# Side-chain variants of a minibinder for a Rieske domain-containing protein

The target is a Rieske domain-containing protein.

Target sequence: MSDLERICAVGDVPDDTTFLFRVRAADEDDAEEREAILVRTDDGIRGWLNYCMHLTHIKLDKGSGAPMRNGEVICQNHGAYFEADTGYCNYGPCEGAVLDDLELTVDGDHVFLSDDEFDYVGQGEIETDPADRSSSSNVEF

Starting binder sequence: SLMRIFLRSHRLRRAFRRFARARYLRRYGVRSPDPPSFEEYREQLAAFLRYVEERGLLEEILAQ

Computed backbone of the complex, before any changes:
């Protein structure tokens, strides 16, 4: 039996920006939520973690969609352009950076998370409790 | 090149994440709060791709 988790309809993925959702590492007891994006490409839909560099908190989609241009997702903090279909930055101060991918399955008009390293949490950005903002070491940069 | 294959392979990207995490923990102990610098990140990726090539691991990783 497949353990696929539905994220959204194919039609929910925008053409010119990103769709934001949350995941958490599978099989880790203390896993914190991470943000992820879906992007439309020439060949379909790709999933990426929502962070400009590996292990940083600099988000691509800041809650209302990441800007896109010419098949690239733009990191506004660095002016870096990541190819939507490969996650590779081939120009600028972040040249050589590679986004962390998520394995997806598209079946009919549904997009499923099918990556065995992550569990689906829900749509939208991670909400920060105002009372606990100063205690979350990985929320600010 | 191997980089081109890497960019199109979930399995190679997953292997790199595991390689980079393992090397980070070995160098810095239990999970350091500081992310690697961009230079360190590029060096880790280059090291991973060299490791895969020199050990002939490409077919094994792609078969996982």

All structures and binding outcomes described here are computed predictions, not measurements.

## The binder's loop and helix 2

Consider P36I, in the binder's loop, where proline only grazes target H54. Relative to the starting design, predicted affinity is raised, and this variant becomes the working design. I36 merely brushes target T56, but elsewhere binder L7 gains contact with target T86, binder P35 with target Y51, and binder D34 forms a salt bridge with target R34. Removing a rigid proline may let the neighbouring residues settle more favorably.

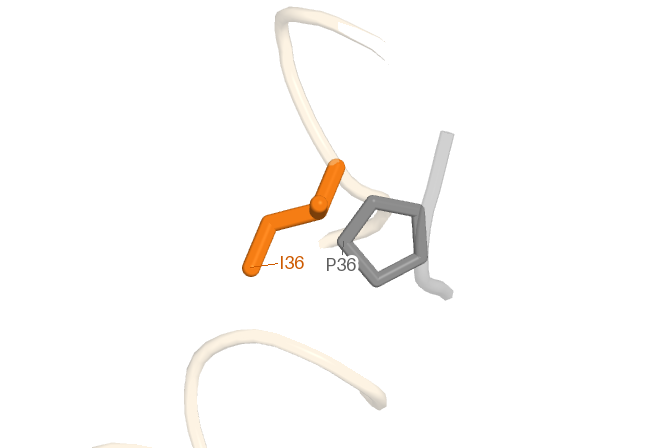
P36I, with the old binder overlaid on the new pose, the old side chain gray and the new one orange; target residues, blue in close-ups, are too distant to appear here. These views use one predicted model apiece and draw its polar contacts as dashes; the text follows the consensus of the predictions, so the two can differ.

H10N changes a helix 2 histidine that lies against target D101 and E103 and hydrogen-bonds to both. Should this edit be made, recognition of the target is expected to deteriorate. The variant cannot be placed reliably, so its contacts are unknown. Asparagine can also form hydrogen bonds, but may lack the ring's reach and packing surface.

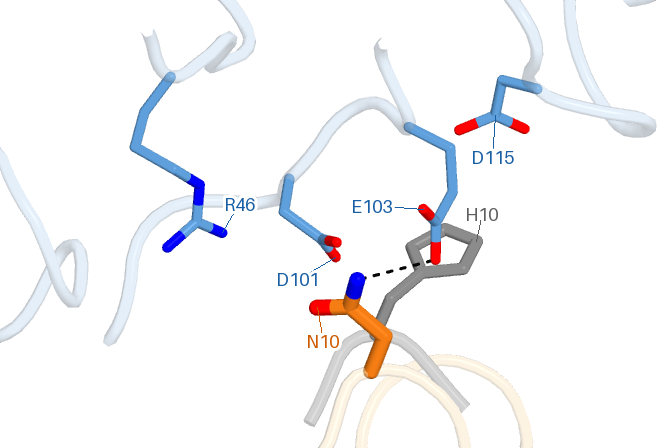
H10N, with target R46, D101, E103 and D115.

H10R puts arginine in place of the same histidine beside target D101 and E103. Incorporating it is predicted to reduce affinity, so H10 stays. No dependable pose emerges. A positive charge would seem to suit these acidic neighbours, which suggests that shape matters here as well.

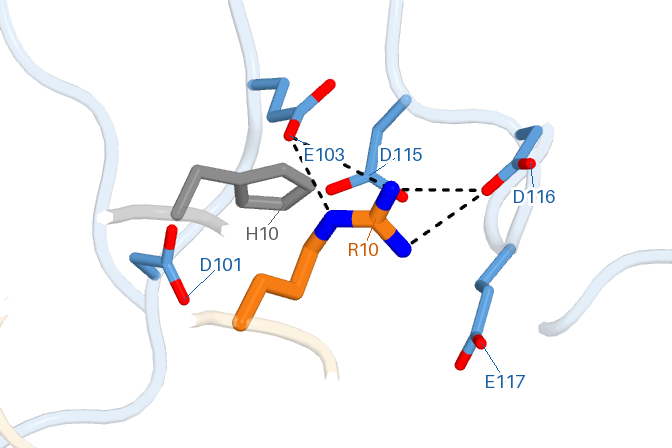
H10R, with target D101, E103, D115, D116 and E117.

Consider R17M, further along helix 2, where arginine forms salt bridges with target D101 and E117. Modelled affinity is lower than for the working design, and the binding geometry is uncertain. Methionine is long and flexible but neutral, so the likely cost is the lost charge pairing.

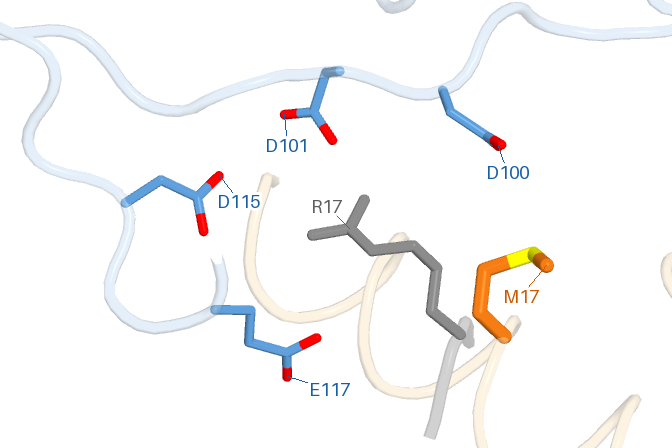
R17M, with target D100, D101, D115 and E117.

## Helix 3 and the loop leading into it

F38L edits a helix 3 phenylalanine that rests on target C94 and A97. Should it be made, predicted recognition improves, and F38L joins P36I in the working design. L38 keeps the contact with target C94 but not A97, while binder R42 gains a hydrogen bond to the backbone of target E95. A smaller hydrophobic side chain may let the helix sit better against this target loop.

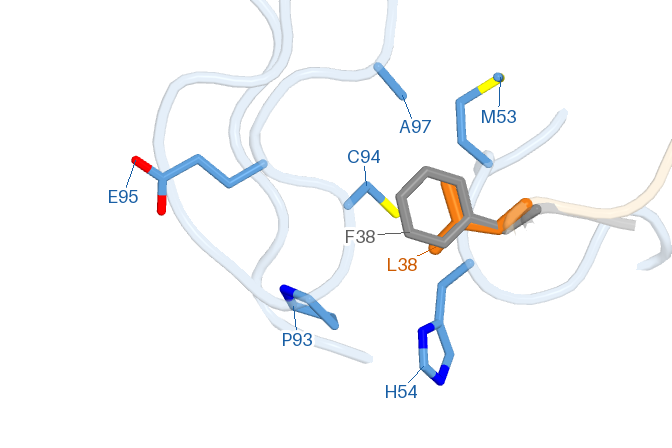
F38L, with target M53, H54, P93, C94, E95 and A97.

L45Q replaces a helix 3 leucine that has no consistent contact with the target. Incorporating it reduces computed affinity. Q45 skims target G96 and V98, and binder L38 gains contact with target H54. These contacts do not explain the decline; perhaps leucine supports the binder's own fold.

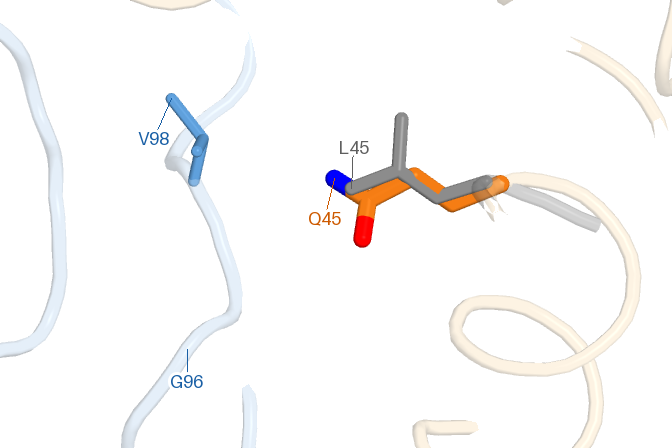
L45Q, with target G96 and V98.

Consider D34L, at the loop aspartate that pairs with target R34. Predicted affinity is lowered. L34 hydrogen-bonds to target R34 through its backbone and lies against target L49 and F118, while binder H10 and R14 gain polar interactions with target E103. These additions apparently fail to make up for the lost salt bridge.

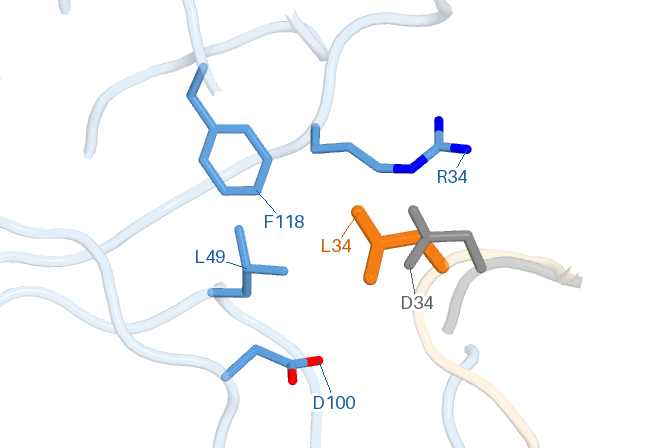
D34L, with target R34, L49, D100 and F118.

## Contacts around target residues 46–56 and 88–101

R13Q alters a helix 2 arginine that leans on target D101 and forms a salt bridge with it, but also lies near the positive target R46. Should this edit be made, recognition is predicted to deteriorate sharply. No trustworthy pose is found. Neutral glutamine would remove the repulsion, but the attraction to target D101 probably matters more.

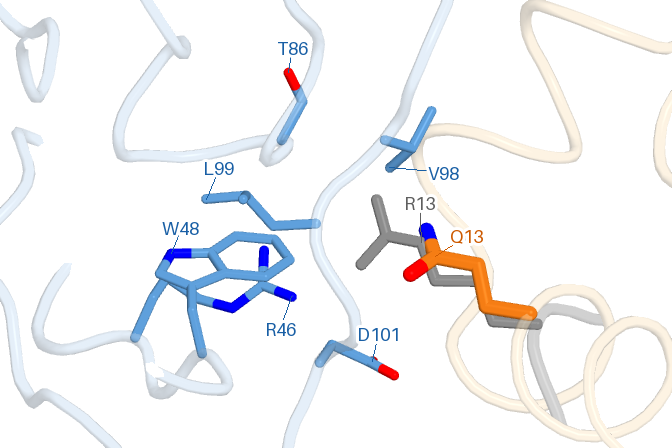
R13Q, with target R46, W48, T86, V98, L99 and D101.

P35Q changes the loop proline that sits against target Y51 and T56. Incorporating it is expected to reduce affinity. Q35 touches target L55 instead. The compact proline ring may supply both a fit and a backbone restraint that flexible, polar glutamine lacks.

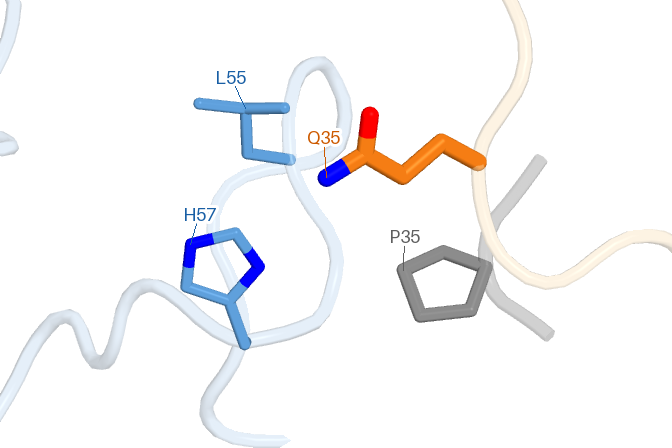
P35Q, with the old binder overlaid on the new pose and target L55 and H57 shown.

Consider L7G, in helix 1, where leucine nestles against target Y88 and V98. Predicted affinity is greatly lowered, and the variant has no well-defined placement. Glycine offers no side chain to cover this hydrophobic patch and also tends to destabilize helices; either effect could contribute.

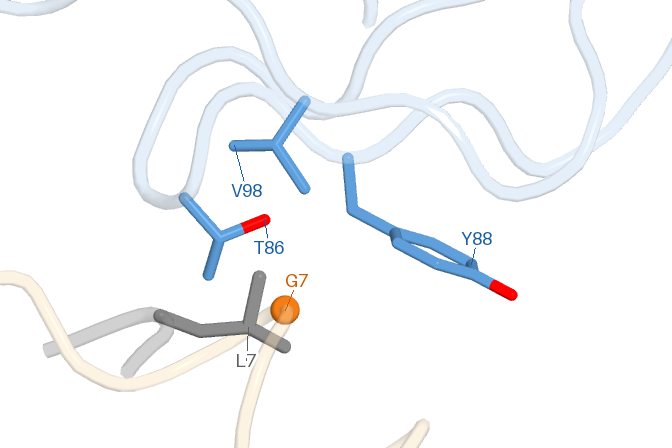
L7G, with target T86, Y88 and V98.

Y41I replaces a helix 3 tyrosine that contacts target M53 and A97 and hydrogen-bonds to the backbone of target V98. Should it be made, modelled recognition deteriorates. I41 touches target M53 and H54, without the hydrogen bond. Binder R13 gains a hydrogen bond to the backbone of target L99, and binder L38 reaches target A97. However, binder L7 leaves target V98, and the salt bridges from binder R13 and D34 to target D101 and R34 disappear. Tyrosine's reach and hydroxyl may help align the wider interface.

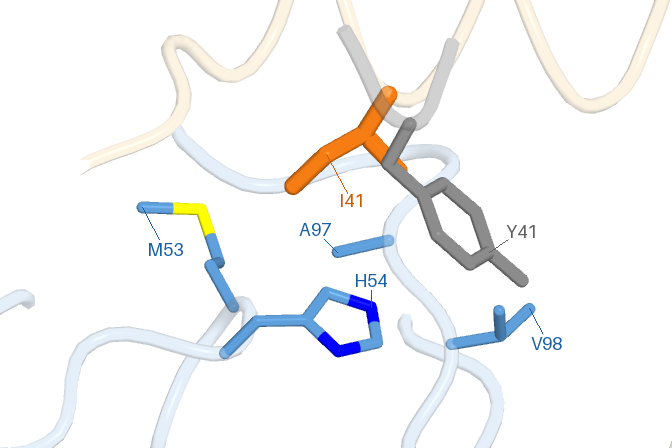
Y41I, with target M53, H54, A97 and V98.

## Charged and hydrogen-bonding side chains

R13K exchanges the helix 2 arginine, paired with target D101 and close to target R46, for lysine. Incorporating it boosts predicted affinity greatly, and the working design becomes P36I/F38L/R13K. K13 lies against target W48 and D101, and binder L38 gains contact with target H54. The lysine is still near target R46 and shows no salt bridge, so the contacts do not fully explain so large a gain. Given the glutamine result, a plausible reading is that positive charge helps here and a slimmer side chain fits better.

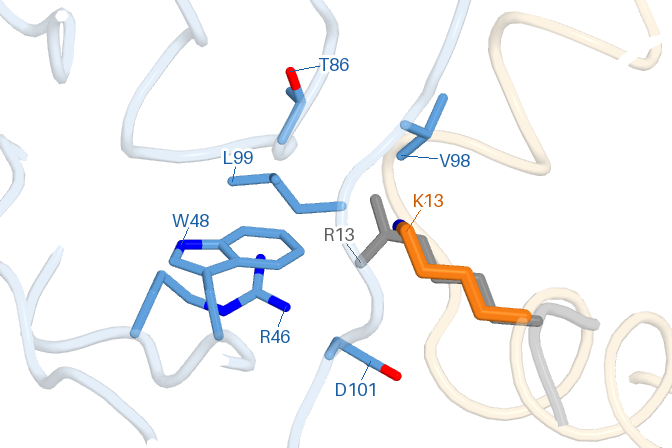
R13K, with target R46, W48, T86, V98, L99 and D101.

Consider R31N, at a loop arginine that forms a salt bridge with target E28. Relative to the new working design, computed affinity is lowered. N31 makes no lasting target contact, the binder shifts, and the salt bridges from binder R21 to target E117 and binder D34 to target R34 are lost. Binder D34 also moves away from the like-charged target D100, apparently without enough benefit. The arginine may act as a tether for the loop.

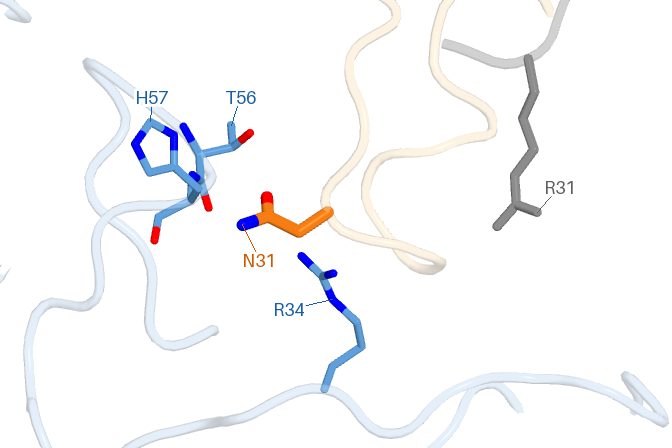
R31N, with the old binder overlaid on the new pose and target R34, T56 and H57 shown.

Y41I is now applied to the design carrying K13, where the tyrosine still contacts target M53 and A97 and bonds to the backbone of target V98. Should the edit be made here, recognition is expected to deteriorate severely. The pose is too uncertain to assign contacts. Lysine at binder position 13 does not appear to make the tyrosine's ring and hydroxyl dispensable.

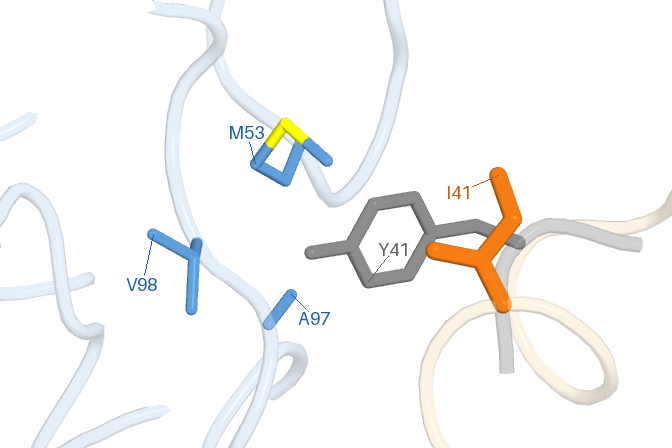
Y41I, with the variant overlaid on the earlier design's pose and target M53, A97 and V98 shown.

H10K replaces the helix 2 histidine, which here hydrogen-bonds to target D101 and rests against it and target E103. Incorporating lysine greatly reduces predicted affinity, and no reliable binding mode results. With asparagine and arginine also disfavored, the site seems to prefer histidine's flat ring and hydrogen-bond geometry over polarity or positive charge alone.

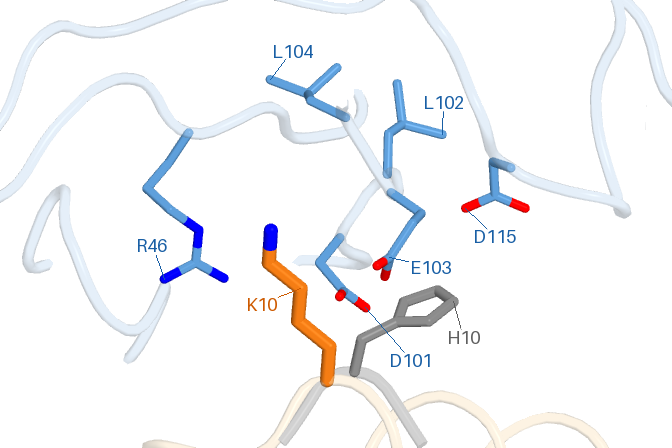
H10K, with target R46, D101, L102, E103, L104 and D115.

Consider D34E, which lengthens the loop aspartate that pairs with target R34 and lies near the negative target D100. Predicted affinity is neither clearly raised nor lowered, and the working design keeps D34. E34 retains the salt bridge and avoids target D100, while binder R14 loses contact with target E117. Taken with the leucine variant, this suggests that negative charge matters more here than exact length.

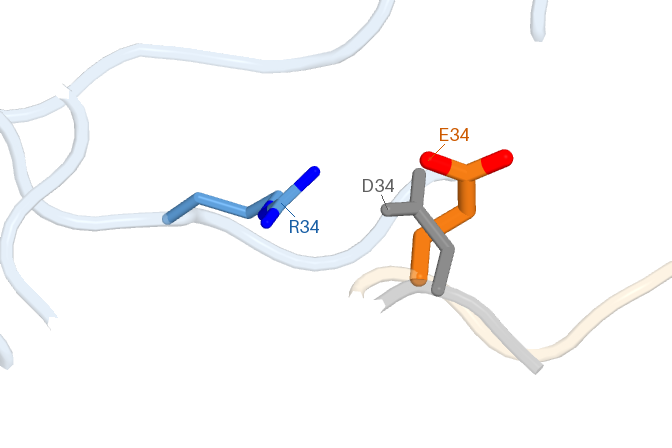
D34E, with target R34.

R17N shortens the helix 2 arginine that lies along target D100 and forms salt bridges with target D101 and E117. Should it be made, modelled recognition deteriorates sharply. N17 only grazes target D100, binder L38 loses target H54, and binder K13 is no longer close to target R46. As with methionine, the missing charge is the likely cause, perhaps compounded by shorter reach.

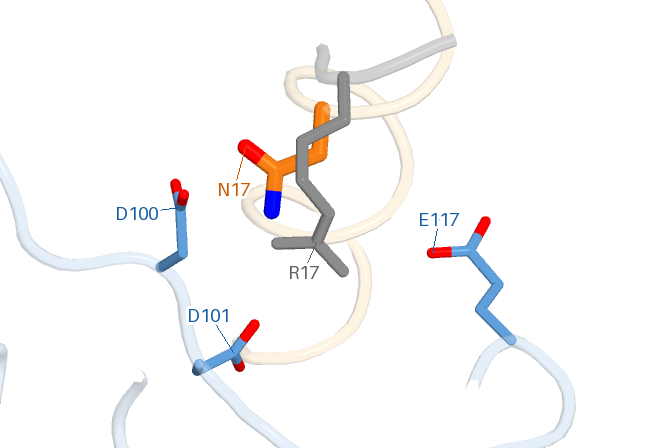
R17N, with target D100, D101 and E117.

## The whole interface

The best design in this series carries P36I/F38L/R13K. It is predicted to bind far better than the starting design, and its interface is modelled with confidence.

Final binder sequence: SLMRIFLRSHRLKRAFRRFARARYLRRYGVRSPDPISLEEYREQLAAFLRYVEERGLLEEILAQ

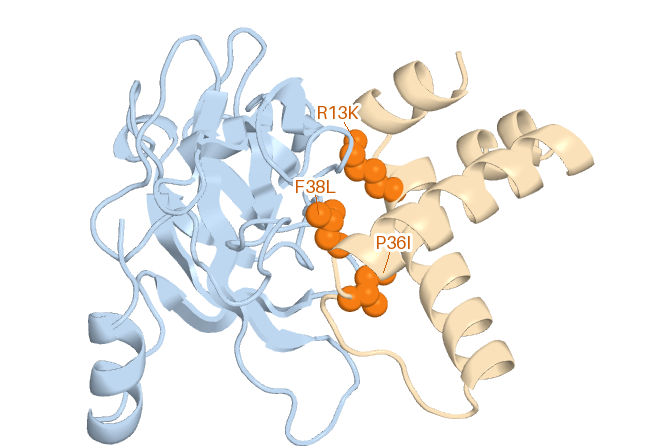
The final complex, with the target pale blue, the binder pale orange and the side chains that differ from the start as orange spheres.

The predictions favor a positively charged helix 2 facing the target's acidic D100, D101, E103, D116 and E117. On that helix they prefer arginine at 17, lysine over arginine at 13, and histidine at 10. Binder R14, R18 and R21 add modelled salt bridges, though no variant tests them.

Hydrophobic contacts complement these charges: binder L7 covers target Y88 and V98, leucine is preferred to phenylalanine at binder position 38 beside target C94, and binder Y41 combines packing with a hydrogen bond to the target's backbone. In the binder's loop, the predictions favor arginine at 31, either acidic residue at 34, proline at 35 and isoleucine over proline at 36.

They disfavor neutralizing binder positions 13, 17, 31 or 34, trading H10 for asparagine or a long basic side chain, stripping away the L7 side chain, replacing Y41 with isoleucine, and placing glutamine at 35 or 45.